# Side-chain swaps at a nanobody interface with RuvC

## The target and its site

RuvC is a resolvase that cleaves Holliday junctions in DNA. The site studied here comprised a helix face and the neighbouring strands and loops.

Target sequence: MISIGIDVGKSGGIAVIDSITNKSTPITTAKCPDTVKDMSKLIEWAKWDCRKTLCVIEKVHSMPKQGVKSMFTFGKNYGQWLGILTAFEVPYIEVMPKKWMQYYGAMPKDKKERKTHLKHLAQSLYPSIDVTLYTADAILMAHYCRHELNV

Starting nanobody (VHH) sequence: EVQLQASGGGLVQAGGSLRLSCAASGSNISIKIPAWYRQSPGKERELVAKSNDLITYYADSVKGRFTISNDAAKNTVDLQMNSLKPEDTAVYYCNALIRITRGTDETDKNVWGQGTQVTVSS

Predicted complex (target, then binder):
Amino acid sequence: MISIGIDVGKSGGIAVIDSITNKSTPITTAKCPDTVKDMSKLIEWAKWDCRKTLCVIEKVHSMPKQGVKSMFTFGKNYGQWLGILTAFEVPYIEVMPKKWMQYYGAMPKDKKERKTHLKHLAQSLYPSIDVTLYTADAILMAHYCRHELNV
Amino acid sequence: EVQLQASGGGLVQAGGSLRLSCAASGSNISIKIPAWYRQSPGKERELVAKSNDLITYYADSVKGRFTISNDAAKNTVDLQMNSLKPEDTAVYYCNALIRITRGTDETDKNVWGQGTQVTVSS
Repeated sequence: MISIGIDVGKSGGIAVIDSITNKSTPITTAKCPDTVKDMSKLIEWAKWDCRKTLCVIEKVHSMPKQGVKSMFTFGKNYGQWLGILTAFEVPYIEVMPKKWMQYYGAMPKDKKERKTHLKHLAQSLYPSIDVTLYTADAILMAHYCRHELNV
Repeated sequence: EVQLQASGGGLVQAGGSLRLSCAASGSNISIKIPAWYRQSPGKERELVAKSNDLITYYADSVKGRFTISNDAAKNTVDLQMNSLKPEDTAVYYCNALIRITRGTDETDKNVWGQGTQVTVSS
């Protein structure tokens, strides 16, 4: 099974968990690339002749305090990921931040503390990789996909 | 029909090197995503390396010692294995996402090769 987590935005990233066996769980992570072409290369790379691939992408919606340009750029990136996933025929589930975060228990209310907490969680689950603030949420969404959303 | 044939295995002493090669055969093909797997007796098959022109994965146990590469002109996928250890003893399998072109149509197929034995003695 291949489990993909996508954290939308230029400051986001992607994580790919390849569960060939119960004992070995290869994980590959990347910061969101600068181009749509490279974003598509990441999805092509992740896709196998595996009968079971699933992507969790964070569901996005406008925030009351977001600027118009910031929301447009974020929505563009979101649409780019959805278009790529659709073109490669990768099934995906859009998940609200609250939903996938609840799987990991209680969260700090402060945004900066929460980001640091999520990074530490991702690092504890995948000690063999260097977890960054760009990749932490994608890793946790891919892990959520692998362990909670069995299809 | 598209096939992958792995070769280059054998017996080598610890600290030695081997180069595995996997040849893709068929008409109008190109290798898109080359990969190598290995399986030791009594263990499950593990991903050793997987690449494209943007990103490469290596298993932690081989990082810095093994290098995956492909040659588009020869349609081959290689695994250069340096500083070999007895723990690297396994059957090695190549796998690739192969693009098959028929006129203007392109089809992608994931293909497995047969295994090649690598034995690293103390």

All structures and changes in binding came from computation, not experiment. Residues were numbered sequentially along each chain, without an antibody numbering scheme. Each step made one or more swaps in the best design so far, called the parent.

The target helix presented two tryptophans, W45 and W48, along with L42 and the charged D38, K41 and E44. Target P26, T28 and D49 lay nearby. The starting binder met this surface with its three complementarity-determining regions (CDRs) and some framework residues.

## CDR2 and the rim near target W48

Step 1 introduced N52P in CDR2, and the variant was predicted to lose much of its affinity. Binder N52 had hydrogen-bonded to the backbone of target K41 and rested against target W45. Proline cannot donate a hydrogen bond and restricts the backbone, either of which might explain the loss, although the variant could not be placed reliably on the target. The parent was kept.

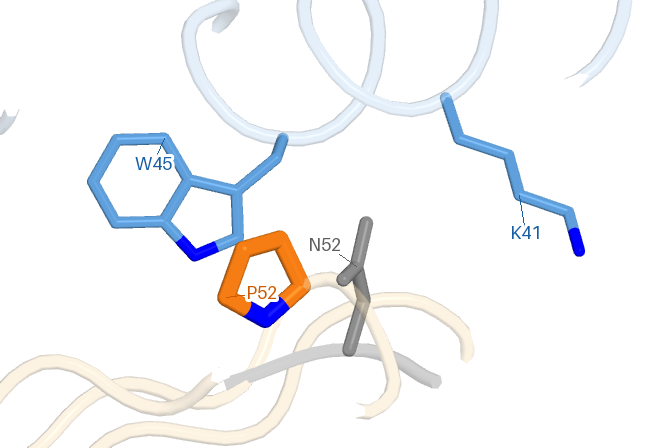
N52P overlaid on the parent's pose near target K41 and W45, with the old side chain gray, the new one orange and target residues blue. Throughout, dashed lines are the polar contacts of just the one model drawn; the discussion ignores those that don't recur across predictions.

Step 2 combined P34Q in CDR1 with N110T in CDR3, and predicted binding went up. Binder position 34 made no lasting target contact in either form. Binder N110 had lain against target W48 and D49, whereas T110 touched W48 and hydrogen-bonded to its backbone. Elsewhere, binder K32 replaced binder R99 in a salt bridge with target E44, and binder Y37 left target W48. Threonine's hydroxyl and methyl groups may have suited this partly polar rim, but neither swap was tested alone. Both were carried forward.

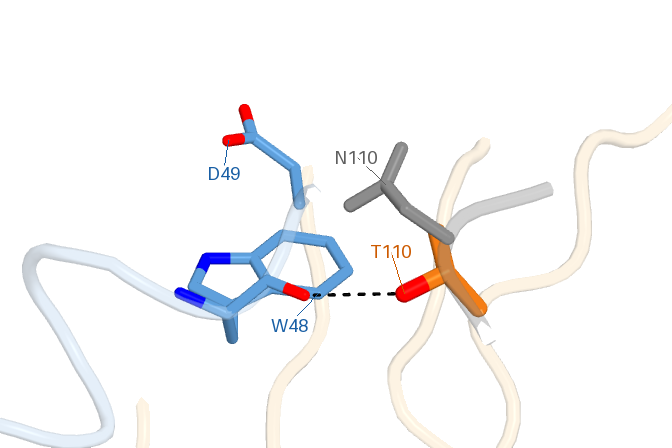
N110T beside target W48 and D49.

In step 3, calculations indicated that S51A in CDR2 was roughly neutral toward complex formation. Serine and alanine both only grazed target W45, suggesting that the hydroxyl contributed little. The parent retained S51.

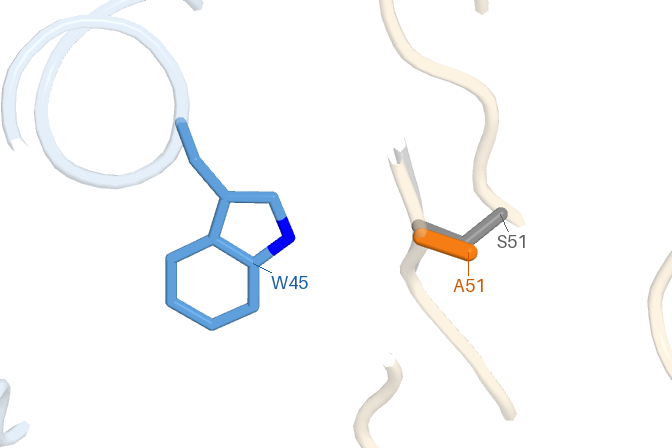
S51A beside target W45.

## CDR2 along the target's strands and loops

Step 4 made Y57L in CDR2, which beat the parent on predicted affinity. Binder Y57 had contacted target P26 and W45. Leucine kept both and also reached target D18, I27 and T28. Backbone hydrogen bonds appeared from binder K50 to target W45 and from binder T56 to target T28, although binder T110 lost its bond to the target W48 backbone. A flexible aliphatic side chain perhaps fitted here better than a broad ring, letting CDR2 settle closer. This variant became the parent.

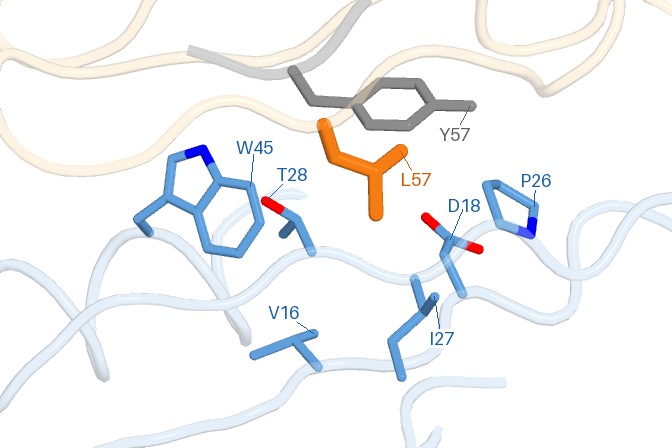
Y57L among target V16, D18, P26, I27, T28 and W45.

Step 5 paired L57V with A59V, both in CDR2, and the variant was expected to lose affinity. Binder V57 kept only target W45 among leucine's partners, and the backbone hydrogen bonds gained in step 4 disappeared. Binder position 59 traded glancing contacts with target I20 and P26 for equally faint ones with N22 and S24. Valine was probably too short to span the gap at position 57, though A59V may have contributed. Neither swap was kept.

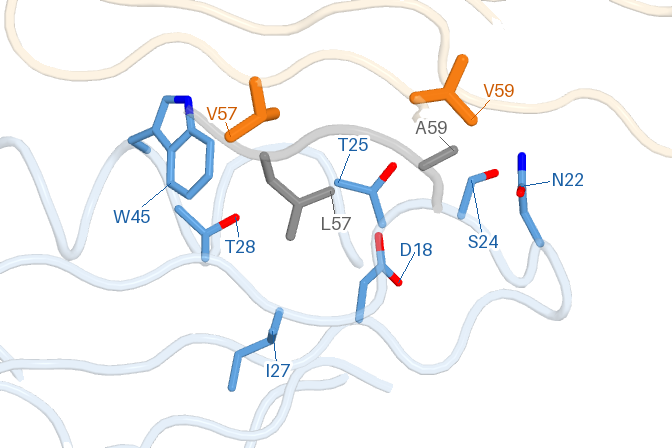
L57V and A59V with target D18, N22, S24, T25, I27, T28 and W45.

## The face of the target helix

For step 6, D53G in CDR2 with L97V in CDR3, computed binding fell sharply. In the parent, binder D53 formed a salt bridge with target K41, and binder L97 leaned on target W48. No dependable binding geometry emerged for the variant. Removing the charge, loosening the loop or shortening the hydrophobic side chain could each have been costly. The parent stood.

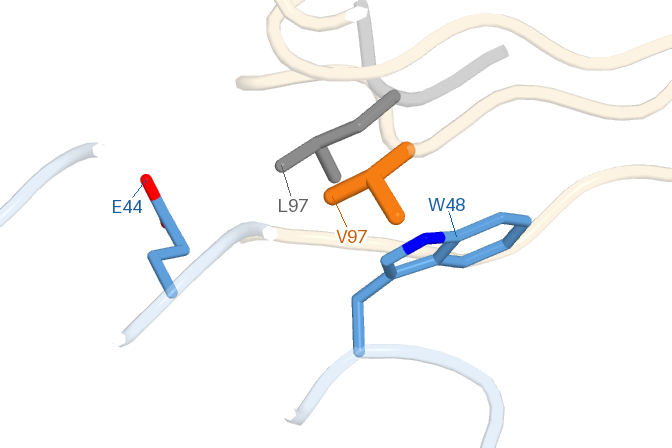
L97V near target E44 and W48.

In step 7, calculations showed L54I in CDR2 to have little effect on complex formation. Both isomers lay against target D38, K41 and L42, so this patch seemed indifferent to where the side chain branched. A hydrogen bond between binder Y37 and target D49 was lost without evident cost. Leucine was retained.

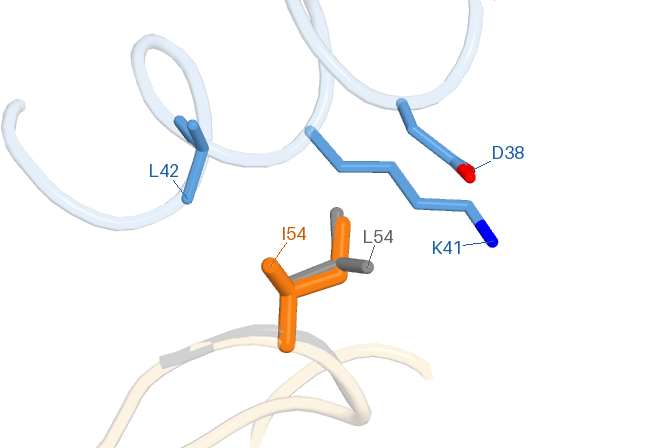
L54I against target D38, K41 and L42.

Step 8 joined K50R and I55D in CDR2, and the variant lost heavily to the parent on modelled affinity. Binder K50 had lain against target W45 and W48, hydrogen-bonded to the backbone of target W45 and A46, and paired with target D49. Binder I55 had nestled among target T28, T29, A30, L42 and W45. The variant's placement was uncertain, but a bulkier cation at position 50 and a carboxylate in largely nonpolar surroundings at 55 were both plausible liabilities. Both swaps were dropped.

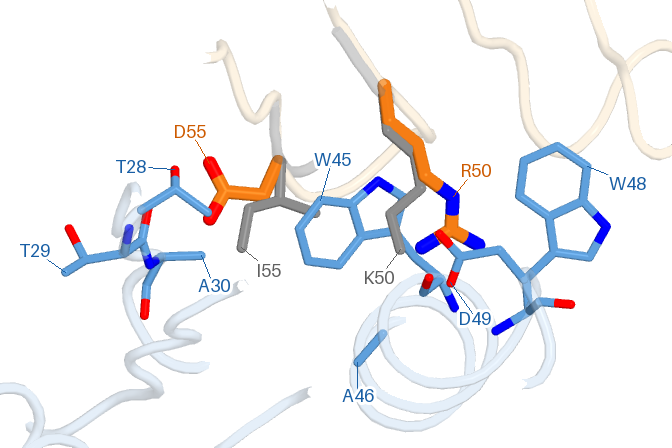
K50R and I55D overlaid on the parent's pose, with target T28, T29, A30, W45, A46, W48 and D49.

Step 9 tested N52Y, which was predicted to give up a great deal of affinity and was not kept. The model yielded no trustworthy arrangement of this complex. Together with N52P, the result suggested that a small amide was particularly suited to reaching the target K41 backbone while fitting beside target W45.

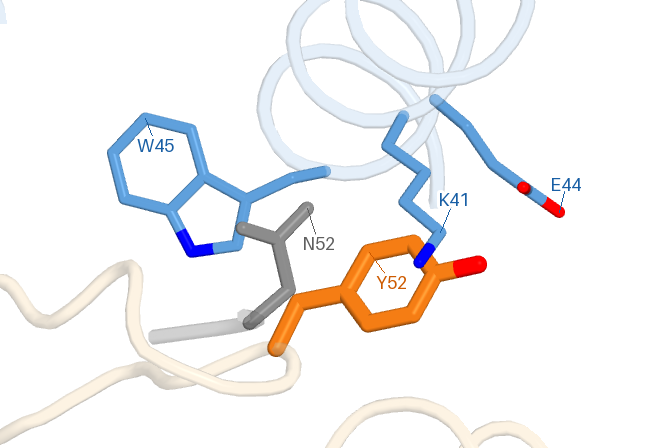
N52Y near target K41, E44 and W45.

With K50V and D53Y in step 10, predicted binding was far down. The swaps removed the charges that had paired binder K50 with target D49 and binder D53 with target K41. Valine also lacked lysine's reach along the target tryptophans. The variant had no well-defined bound position, and the two effects could not be separated. The parent was unchanged.

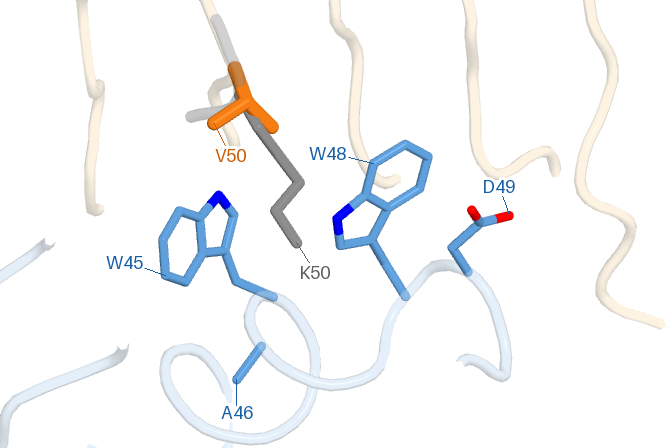
K50V near target W45, A46, W48 and D49.

## Around the target tryptophans

In step 11, calculations indicated that I33P in CDR1 with I55K in CDR2 strongly disfavored complex formation. Binder P33 still touched target E44 and W48 but lost isoleucine's contact with W45. Binder K55 stayed against target T28, L42 and W45 and hydrogen-bonded to the T29 backbone, yet no longer reached A30. Binder K50 also lost contact with target W48. Partial burial of a charge, a constrained CDR1 or both may have been responsible. Neither swap was adopted.

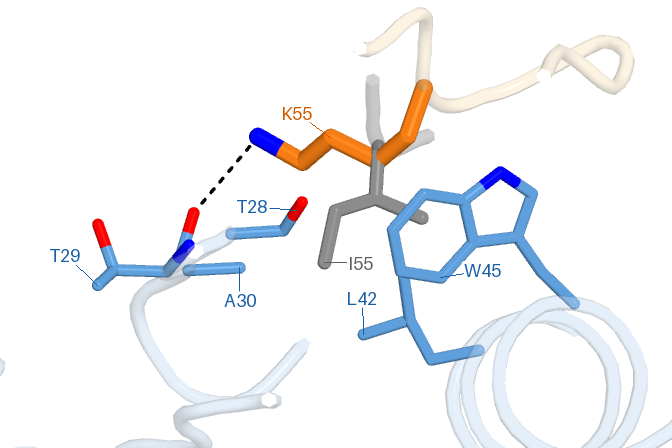
I55K among target T28, T29, A30, L42 and W45.

Step 12 made K50E, which fell far behind the parent on predicted affinity. Glutamate still touched and hydrogen-bonded to target W45, but lysine's links to target A46, W48 and D49 vanished. The nanobody shifted, and its framework picked up contacts with target T21, N22 and K23. Repulsion from target D49 was a likely contributor. The parent kept K50.

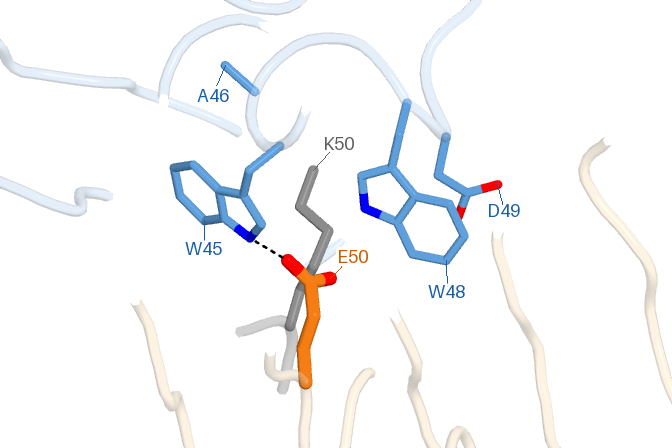
K50E with target W45, A46, W48 and D49.

Step 13 introduced I55V, and the variant was predicted to gain affinity. Valine preserved the contacts with target T28, L42 and W45 while giving up T29 and A30. Binder D60 gained a backbone hydrogen bond to target S24, whereas binder T56 and L57 lost interactions with target T28. The smaller hydrophobic group may have eased the fit, but the contacts did not clearly explain the gain. This variant became the parent.

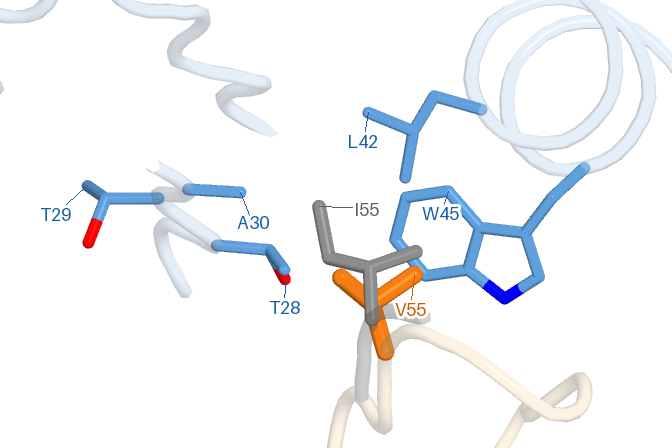
I55V among target T28, T29, A30, L42 and W45.

For L97V alone in step 14, computed binding dropped steeply. Binder L97 had spanned target E44 and W48, but valine reached only W48. Binder D60 also lost its hydrogen bonds to target S24 and T25. Leucine's length appeared important, and this swap might have sufficed for the loss in step 6, leaving the effect of D53G unknown. Leucine stayed.

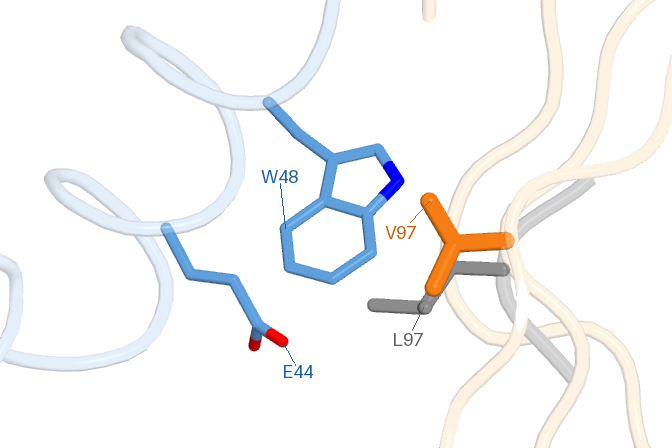
L97V beside target E44 and W48.

In step 15, calculations indicated that K50R alone strongly disfavored complex formation. Arginine remained against both target tryptophans and formed salt bridges with target D18 and D49, but lacked lysine's hydrogen bonds to the target W45 and A46 backbone. Binder A35 lost contact with target W48, and binder D60 lost its bonds to target S24 and T25. Positive charge thus seemed insufficient without lysine's particular geometry. The swap was not kept.

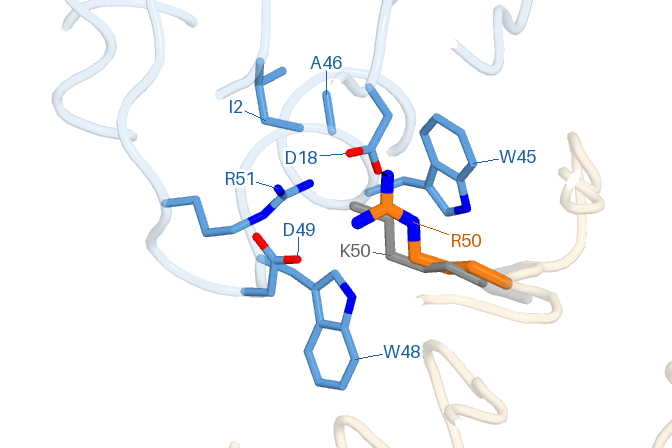
K50R with target I2, D18, W45, A46, W48, D49 and R51.

## The whole interface

The best design arose in step 13 and carried P34Q, I55V, Y57L and N110T. It was predicted to bind far better than the starting nanobody, and its interface was modelled with confidence.

Final sequence: EVQLQASGGGLVQAGGSLRLSCAASGSNISIKIQAWYRQSPGKERELVAKSNDLVTLYADSVKGRFTISNDAAKNTVDLQMNSLKPEDTAVYYCNALIRITRGTDETDKTVWGQGTQVTVSS

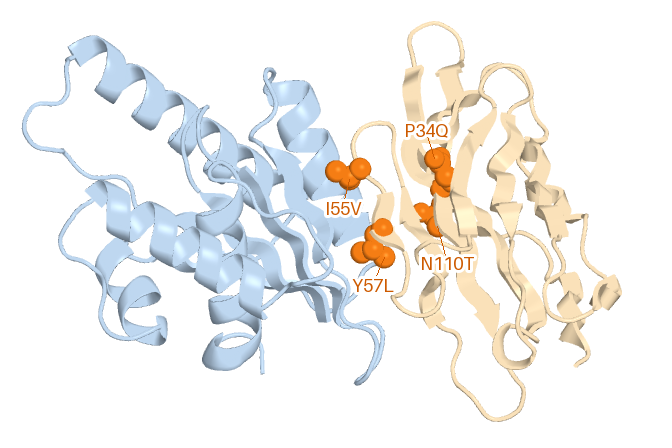
The final complex, with the target pale blue, the binder pale orange and side chains that differ from the start as orange spheres.

The predictions favored a binder built around target W45 and W48, with CDR2 carrying much of the interface. They preferred lysine at binder position 50, which joined backbone hydrogen bonding to a salt bridge, and asparagine at 52. Hydrophobic size mattered position by position: valine fared best at binder 55, the longer leucine at 57 and 97, and leucine or isoleucine served equally at 54. Support for binder I33, D53 and the Q34 and T110 pair came only from combined swaps.

The predictions argued against arginine or glutamate at binder 50, proline or tyrosine at 52, and shortening L97. Less directly, they also disfavored a charge at binder 55 and valine at 50 or 57.